The binder, a 68-residue miniprotein with two helices, covers a largely nonpolar surface of a hemerythrin family protein from Eubacteriales. This surface comprises the target's N-terminal loop and the neighbouring helical faces, with charged residues around the rim. All structures and binding outcomes here are computed predictions, not experimental measurements.

Target sequence: MDKIFPWEPMLETGIDVVDRQHMEFLKHLNLFILRVKGGQESSAQAALEELDYLRYYIQLHFSTEEGYMVQSDDRQYREHQAEHKHLAFQVKALSSKIHEDSSQEEIQELFELLNQWVKDHILTWDLQFSVRYRTWAAERKKQG

Starting binder: QRLRKLDERLSEEEREELIRRMREIMEMILDAMIDYAFGGDGDDEIMKEIEKLFKKFRKERAKFRKAQ

Predicted complex (target, then binder):
Amino acid sequence: MDKIFPWEPMLETGIDVVDRQHMEFLKHLNLFILRVKGGQESSAQAALEELDYLRYYIQLHFSTEEGYMVQSDDRQYREHQAEHKHLAFQVKALSSKIHEDSSQEEIQELFELLNQWVKDHILTWDLQFSVRYRTWAAERKKQG
Amino acid sequence: QRLRKLDERLSEEEREELIRRMREIMEMILDAMIDYAFGGDGDDEIMKEIEKLFKKFRKERAKFRKAQ
């Protein structure tokens, strides 16, 4: 059961595709926590699988959001894109560091990255962008 | 009708402050989740703390009017 931490609907942005992608990220975060809690042999393997997912997620999710930002001429596009590049760099750095024999300290570094992702990216950057996007979309509907 | 134009929508400054408060609570939640993942004793107490923090977060989130 991947509902140990019930994230719904606390982090919803109101943009359906973005919300679906965020919930998939949070589902993987929950599963990662459970695998680390559940036992030794699973922690490094869980971290490797989480990193594989993050590499896929970065390509999908960041391009999705950047597409919406371009569409709406978002005033913070460059700063938000820079945040995306920073997160992608952190994933790349951890991917070169974590392996099947990684220590718990190294695995905790992945936890710290995921935690920063939730509190700093999803909750702040994405939520603020979503307000601007929905305002833009509502205004365009009246005109169009 | 006219009340909707004067409605209680949060100003940009108020939204930013509310996001900062929510971020602080979220940081406490995420720190507790790390304790849970790597902790030994006290799992029930950590989970109760996380539940309490989720409730606190939801109260602040409800103030974020256009969250929906």
């Amino acid at each position: 059961m991947d509902k140990i931490f019930p994230w719904e609907p606390m982090l919803e942005t109101g943009i359906d595709v973005v919300d679906r992608q965020h919930m998939e990220f949070l589902k993987h975060l929950n599963l990662f926590i459970l695998r680390v809690k559940g036992g030794q042999e699973s922690s490094a393997q869980a971290a490797l699988e989480e990193l594989d997912y993050l590499r896929y997620y970065i390509q999908l999710h960041f391009s999705t959001e950047e597409g919406y930002m371009v569409q709406s001429d978002d005033r913070q596009y460059r700063e938000h894109q820079a945040e995306h590049k920073h997160l992608a760099f952190q994933v790349k750095a951890l991917s070169s560091k974590i392996h099947e024999d990684s220590s718990q300290e190294e695995i905790q570094e992945l936890f710290e990255l995921l935690n920063q992702w939730v509190k700093d990216h999803i909750l702040t950057w994405d939520l603020q962008f979503s307000v601007r996007y929905r305002t833009w979309a509502a205004e365009r509907k009246k005109q169009g | 009708q006219r009340l909707r134009k004067l409605d209680e929508r949060l100003s940009e400054e108020e939204r930013e402050e509310l996001i900062r408060r929510m971020r602080e609570i979220m940081e406490m939640i995420l720190d507790a989740m790390i304790d849970y993942a790597f902790g030994g004793d006290g799992d029930d107490e950590i989970m109760k703390e996380i539940e309490k923090l989720f409730k606190k977060f939801r109260k602040e989130r409800a103030k974020f009017r256009k969250a929906q």

Every mutation is made in the binder, and each mutant is compared with the current lead, initially the starting design. Residues belong to the binder unless identified as the target's.

## Mutant 1

With glutamate in place of Phe57 and tyrosine in place of Phe64, predicted binding is far weaker. In the current lead, Phe57 rests against target Met10, Leu11 and Leu123, and Phe64 against target Leu127 and Val131. The mutant cannot be placed reliably, so its contacts are unknown. Burying a carboxylate among nonpolar side chains is a plausible cost.

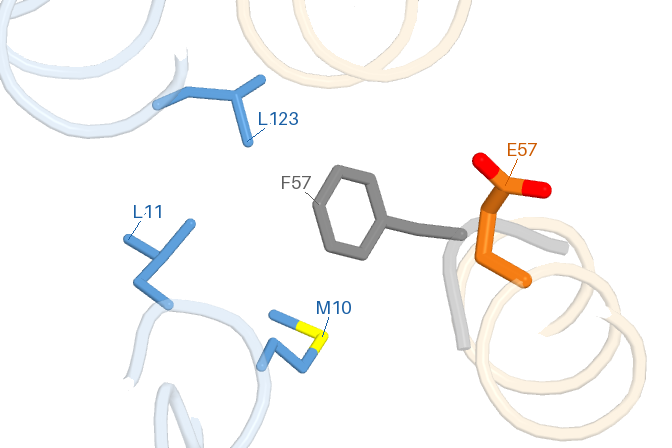
Glutamate in place of Phe57, overlaid on the earlier pose beside target Met10, Leu11 and Leu123, with the old side chain gray, the new orange and the target's residues blue. These views use one predicted model apiece and draw its polar contacts as dashes; some don't hold up in repeat predictions, and the text doesn't count them.

## Mutant 2

Leucine in place of Met33, alanine in place of Arg58 and Lys66, and tyrosine in place of Phe64 together reduce predicted binding. Leu33 keeps target Phe5, Trp7 and Ile33 and adds target Phe111. Tyr64 retains its partners, and position 66 has none. Ala58 loses the hydrogen bond to the backbone of target Pro6, a possible cost, although several contacts along the first helix also disappear.

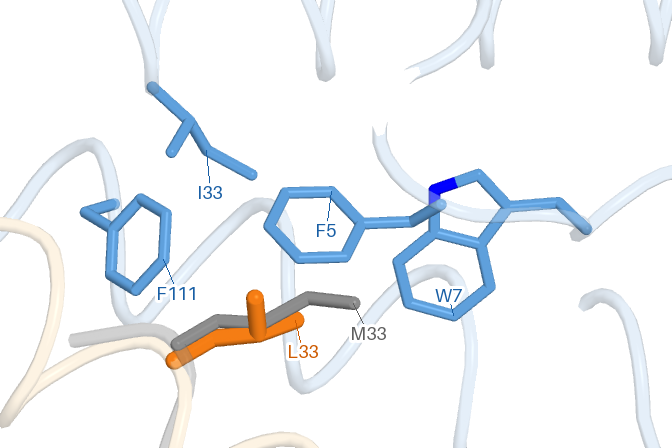
Leucine in place of Met33, with target Phe5, Trp7, Ile33 and Phe111.

## Mutant 3

Checked computationally, phenylalanine in place of Glu12 and Arg23, threonine in place of Phe54 and leucine in place of Phe57 look like a large downgrade. The salt bridges from positions 12 and 23 to target Arg75 and Asp120 vanish. The smaller Thr54 holds only target Pro6, and Leu57 only target Met10. The binder shifts, probably because several anchors weaken at once.

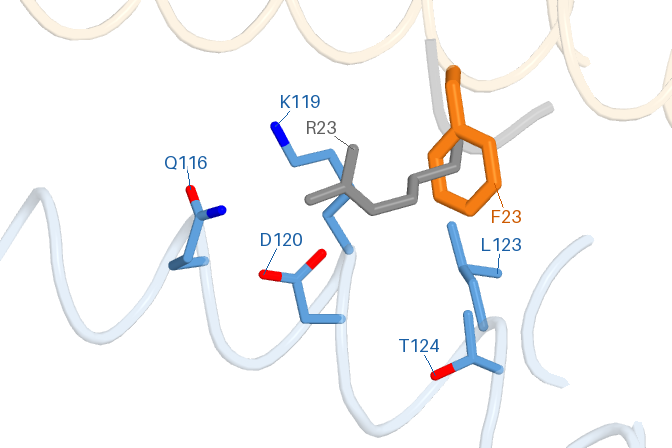
Phenylalanine in place of Arg23, with target Lys119, Asp120, Leu123 and Thr124.

## Mutant 4

For arginine in place of Ser11, phenylalanine in place of Leu30, methionine in place of Phe54 and serine in place of Gln68, the predicted change in binding is an increase. Phe30 gives up target Lys119 but reaches target Leu29 and Leu114, while flexible Met54 adds target Trp7 to the Phe5, Pro6 and Met10 already covered. Positions 11 and 68 contribute little contact. Fuller nonpolar packing is the likely explanation, though no mutation is isolated. All four are carried forward in the new lead.

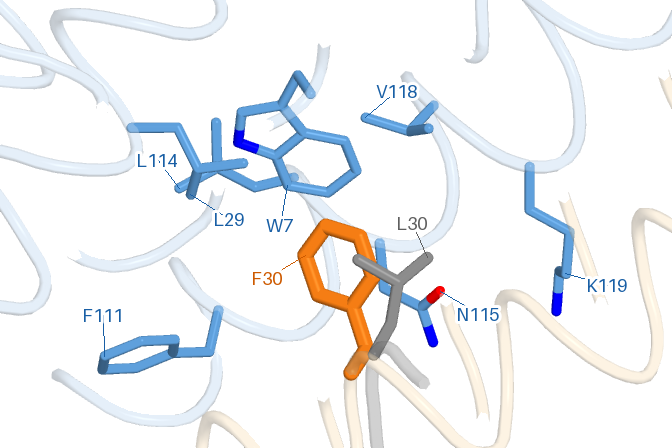
Phenylalanine in place of Leu30, with target Trp7, Leu29, Phe111, Leu114, Asn115, Val118 and Lys119.

## Mutant 5

With tyrosine in place of Met22 and histidine in place of Arg23, the modelled binder engages the target less well than the current lead. Tyr22 makes fuller contact with target Leu123 and Leu127. His23 hydrogen-bonds to target Thr124 but loses the target's Leu123 and the salt bridge to its Asp120. The added aromatic packing apparently does not compensate.

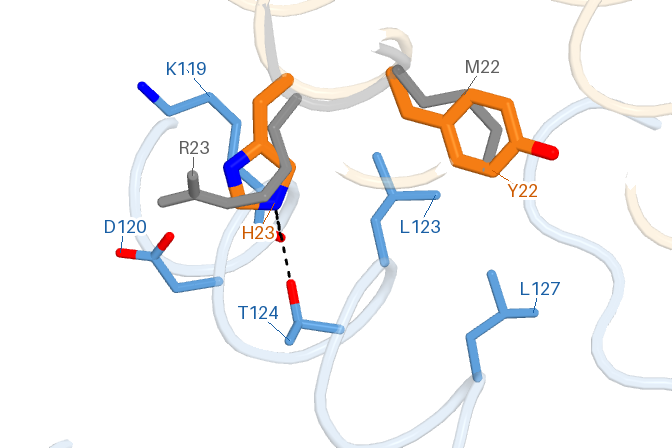
Histidine in place of Arg23 and tyrosine in place of Met22, with target Lys119, Asp120, Leu123, Thr124 and Leu127.

## Mutant 6

The combined effect of methionine in place of Arg23, valine in place of Ile34, glycine in place of Met54 and leucine in place of Phe64 is to lower predicted binding. Val34 still meets target Phe111, but Met23 keeps only target Lys119 and Leu64 merely grazes target Leu127. Gly54 leaves the target's N-terminal loop largely uncovered and may also destabilize its own helix.

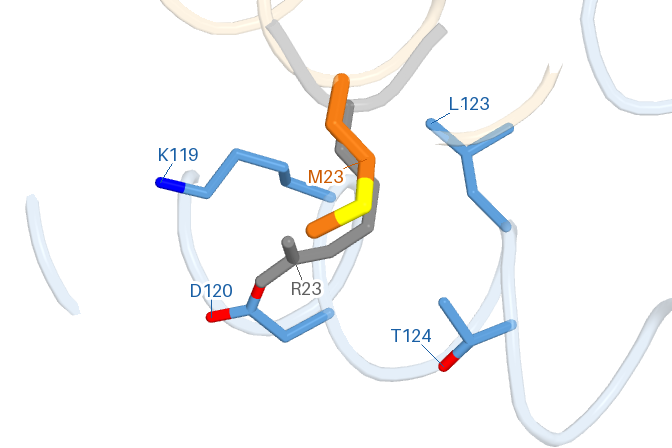
Methionine in place of Arg23, with target Lys119, Asp120, Leu123 and Thr124.

## Mutant 7

Isoleucine in place of Arg23 and lysine in place of Phe64 appear, in silico, to be a major setback. Ile23 lies against target Lys119 and Leu123 but cannot pair with target Asp120. Lys64 abandons target Leu127 and Val131, a nonpolar patch poorly suited to a charge. A new salt bridge from Arg65 to target Glu12 does not rescue the design.

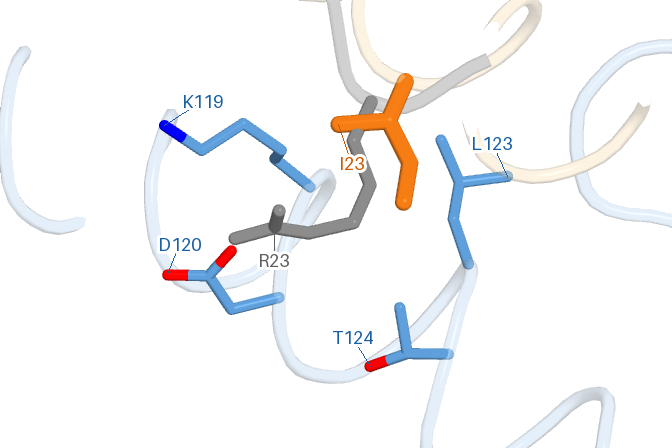
Isoleucine in place of Arg23, with target Lys119, Asp120, Leu123 and Thr124.

## Mutant 8

For tyrosine in place of Arg15 and leucine in place of Met54, computed binding decreases. Tyr15 only brushes target Val131, against which the arginine lies. Leu54 keeps target Pro6 and Met10 but loses target Phe5 and Trp7, suggesting that the shorter, branched side chain cannot span the loop.

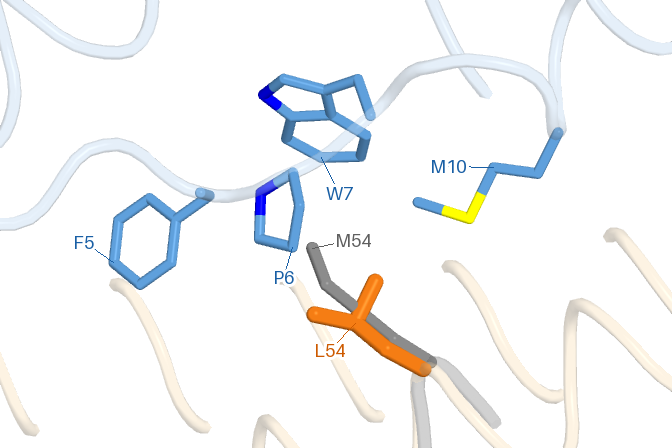
Leucine in place of Met54, with target Phe5, Pro6, Trp7 and Met10.

## Mutant 9

With glutamine in place of Glu27 and methionine in place of Ile50, the target is predicted to be engaged about as well as by the current lead. Gln27 trades the salt bridge to target Lys119 for a hydrogen bond and keeps its bond to target Asn115, so the charge seems dispensable. Met50 meets target Phe5 as isoleucine does. The lead is unchanged.

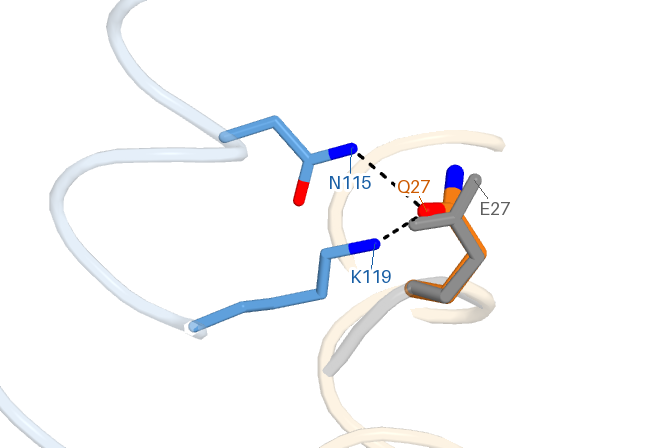
Glutamine in place of Glu27, with target Asn115 and Lys119.

## Mutant 10

Phenylalanine in place of Met54, together with alanine in place of Arg61, weakens modelled binding. Phe54 contacts target Phe5 and Pro6 but not target Trp7 or Met10, and Ala61 cannot hydrogen-bond to the backbone of target Met10 and Glu12. Met26 and Met33 also lose target Trp7, so the loop may be seated less well overall.

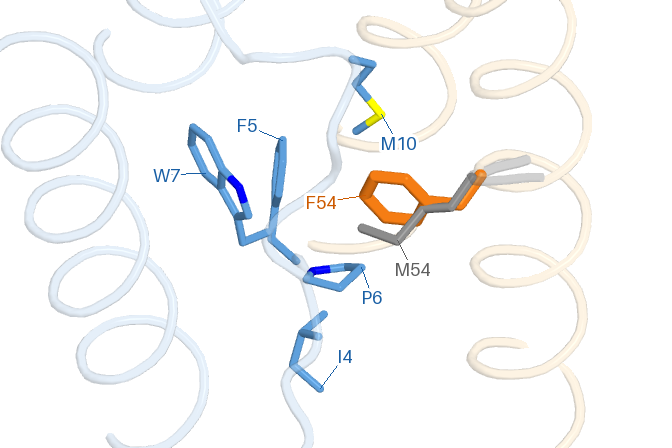
Phenylalanine in place of Met54, with target Ile4, Phe5, Pro6, Trp7 and Met10.

## Mutant 11

Evaluated by computation, valine in place of Ile19, serine in place of Phe38, threonine in place of Asp43 and glutamine in place of Met54 look like a severe downgrade. Val19 loses target Gln128, and Ser38 vacates the patch of target Val36, Gln104, Ile107 and Phe111. Thr43 forfeits the salt bridge to target Lys37, while polar Gln54 scarcely reaches target Pro6. The losses are too widespread to apportion.

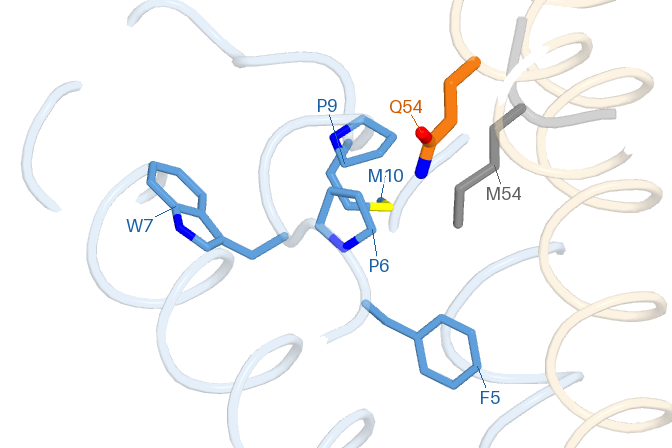
Glutamine in place of Met54, with target Phe5, Pro6, Trp7, Pro9 and Met10.

## Mutant 12

For serine in place of Arg15 and alanine in place of Phe64, the prediction is a decrease in binding. Both original side chains cover target Val131, and Phe64 also covers target Leu127. Neither small replacement makes a steady contact, which suggests that this end of the interface needs bulk.

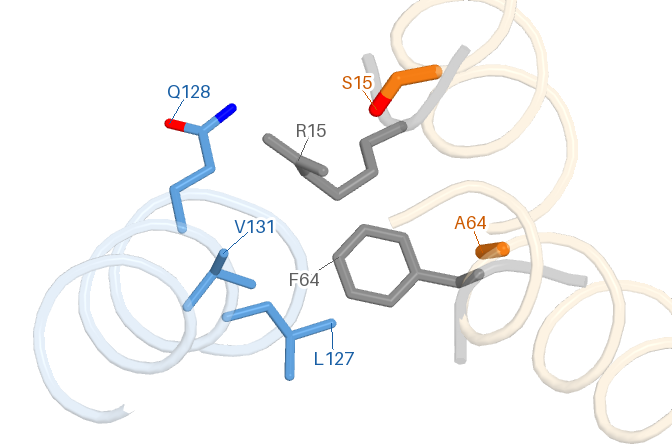
Alanine in place of Phe64 and serine in place of Arg15, with target Leu127, Gln128 and Val131.

## Mutant 13

With glutamine in place of Glu27 and phenylalanine in place of Ile34, the model has the target engaged better than by the current lead. Gln27 hydrogen-bonds to target Lys119 but no longer to target Asn115. Phe34 extends from target Phe111 to Gln108, and nearby Phe30 gains target Trp7 and Phe111. Because Gln27 is part of the neutral mutant 9, the enlarged aromatic cluster is the likelier source of the gain. Both mutations pass into the new lead.

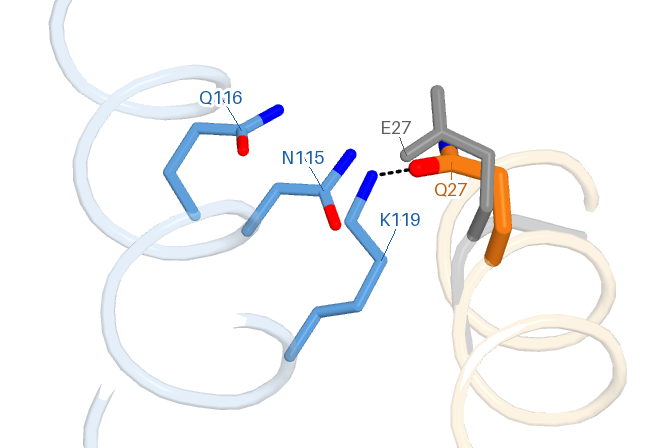
Glutamine in place of Glu27, with target Asn115, Gln116 and Lys119.

## Mutant 14

Introducing phenylalanine in place of Met22 and methionine in place of Phe30 reduces predicted binding. Phe22 settles on target Leu123 and Leu127, though neighbouring Arg23 loses target Leu123 and Thr124. Met30 retains target Phe111 and Asn115 but releases target Trp7, Leu29, Leu114 and Val118. A broad ring seems to fill this pocket better than a slender chain.

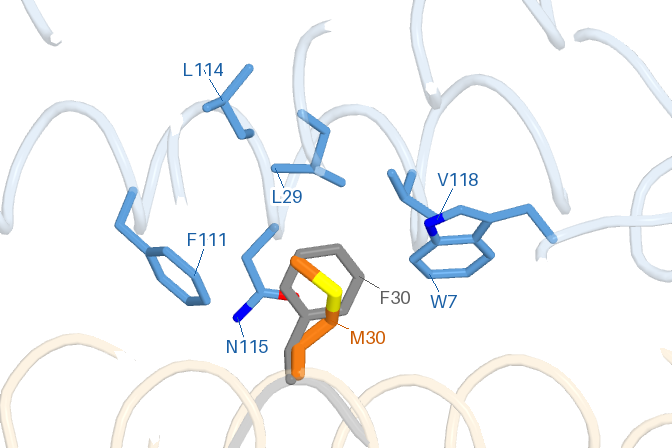
Methionine in place of Phe30, with target Trp7, Leu29, Phe111, Leu114, Asn115 and Val118.

## Mutant 15

In silico, valine in place of Ile50, phenylalanine in place of Met54, glutamate in place of Arg58 and alanine in place of Arg61 roughly break even, and the current lead stays. Val50 keeps target Phe5, and Phe54 here matches methionine's coverage, including target Trp7 and Met10. Both arginines' hydrogen bonds to the target's loop backbone disappear without evident cost. They may therefore matter less than nonpolar coverage, which could explain the contrast with mutant 10.

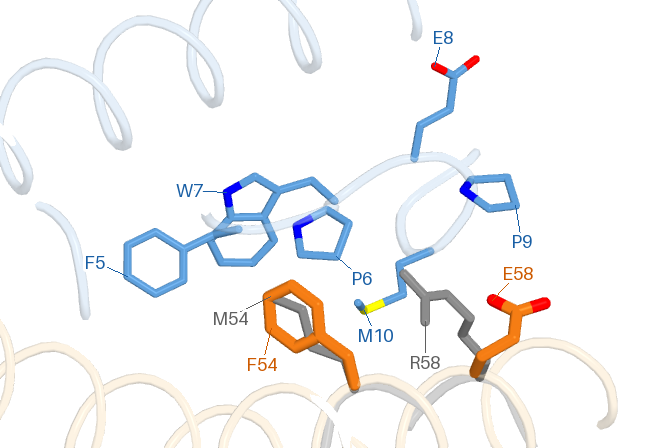
Phenylalanine in place of Met54 and glutamate in place of Arg58, with target Phe5, Pro6, Trp7, Glu8, Pro9 and Met10.

## Mutant 16

For arginine in place of Ile19 and tyrosine in place of Arg23, there is essentially no change in computed binding. Arg19 keeps target Thr124 and Gln128 and adds a hydrogen bond to the threonine. Tyr23 replaces the salt bridge to target Asp120 with a hydrogen bond and removes a positive charge near target Lys119. These exchanges seem to balance, and neither is adopted.

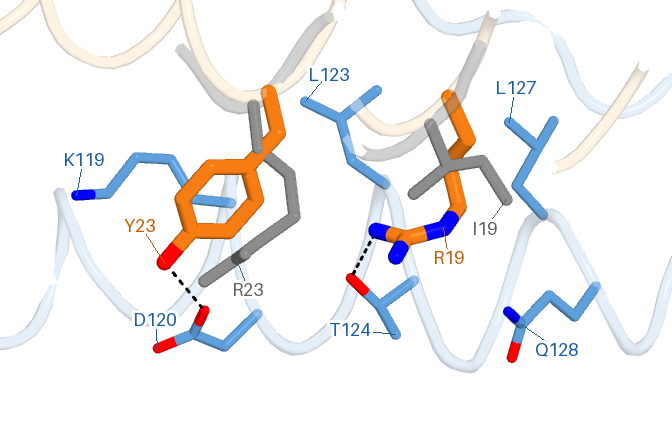
Tyrosine in place of Arg23 and arginine in place of Ile19, with target Lys119, Asp120, Leu123, Thr124, Leu127 and Gln128.

## Mutant 17

With glutamine in place of Arg15, methionine in place of Arg23 and Ile50, and asparagine in place of Ser68, predicted engagement about equals that of the current lead, which is retained. Gln15 loosens on target Val131, Met50 keeps target Phe5, and Asn68 adds a backbone hydrogen bond with target Arg134. Met23 preserves packing on target Lys119, Leu123 and Thr124 without any salt bridge, so the earlier losses involving position 23 probably do not reflect charge alone.

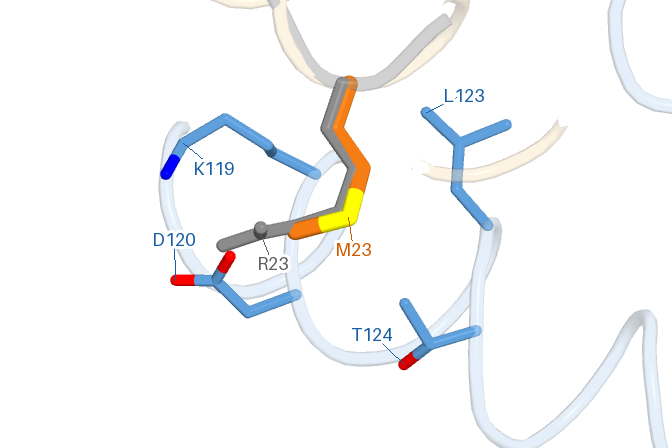
Methionine in place of Arg23, with target Lys119, Asp120, Leu123 and Thr124.

## Mutant 18

The effect of isoleucine in place of Phe34 and Met47 is to diminish modelled binding. Ile34 loses target Gln108, and Phe30 loses target Trp7 and Phe111, reversing the packing gains of mutant 13. Ile47 also falls short of target Ile4 and Phe5, so either mutation may contribute.

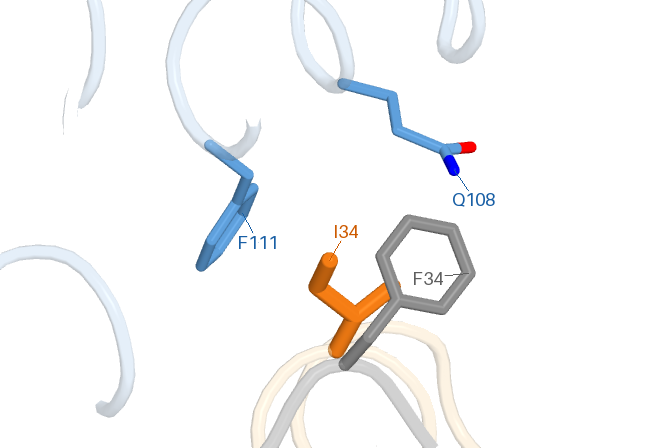
Isoleucine in place of Phe34, with target Gln108 and Phe111.

## Final design and interface preferences

Mutant 13 is the best design overall, with a confidently modelled interface and far better predicted binding than the start. It carries Arg11, Gln27, Phe30, Phe34, Met54 and Ser68.

Final binder: QRLRKLDERLREEEREELIRRMREIMQMIFDAMFDYAFGGDGDDEIMKEIEKLMKKFRKERAKFRKAS

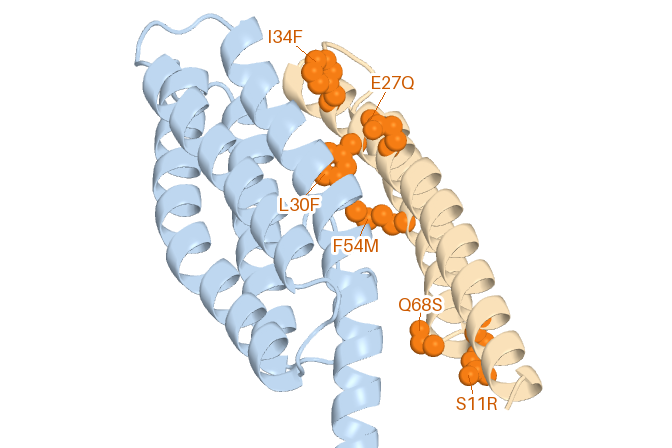
The whole final complex, with the target pale blue, the binder pale orange and side chains that differ from the start as orange spheres.

Because mutations are always combined, preferences at single positions remain inferences. The predictions favor an aromatic core: Phe30 in the pocket lined by target Trp7, Leu29, Leu114 and Val118, with Phe34 and Phe38 around target Phe111. Along the target's N-terminal loop they favor large nonpolar side chains, namely Met47, methionine (or, in one background, phenylalanine) at 54, and Phe57. Phe64 suits target Leu127 and Val131. Met26, Met33 and Tyr36 also line the interface but are little tested or untested.

The rim appears more tolerant. Position 27 accepts glutamate or glutamine, position 50 several aliphatic residues, and position 23 arginine, tyrosine or methionine in suitable combinations. Even the backbone hydrogen bonds of Arg58 and Arg61 can be dispensable. The predictions disfavor shrinking the nonpolar anchors at 30, 34, 38, 54, 57 and 64, or placing polar or charged groups on the target patches they cover.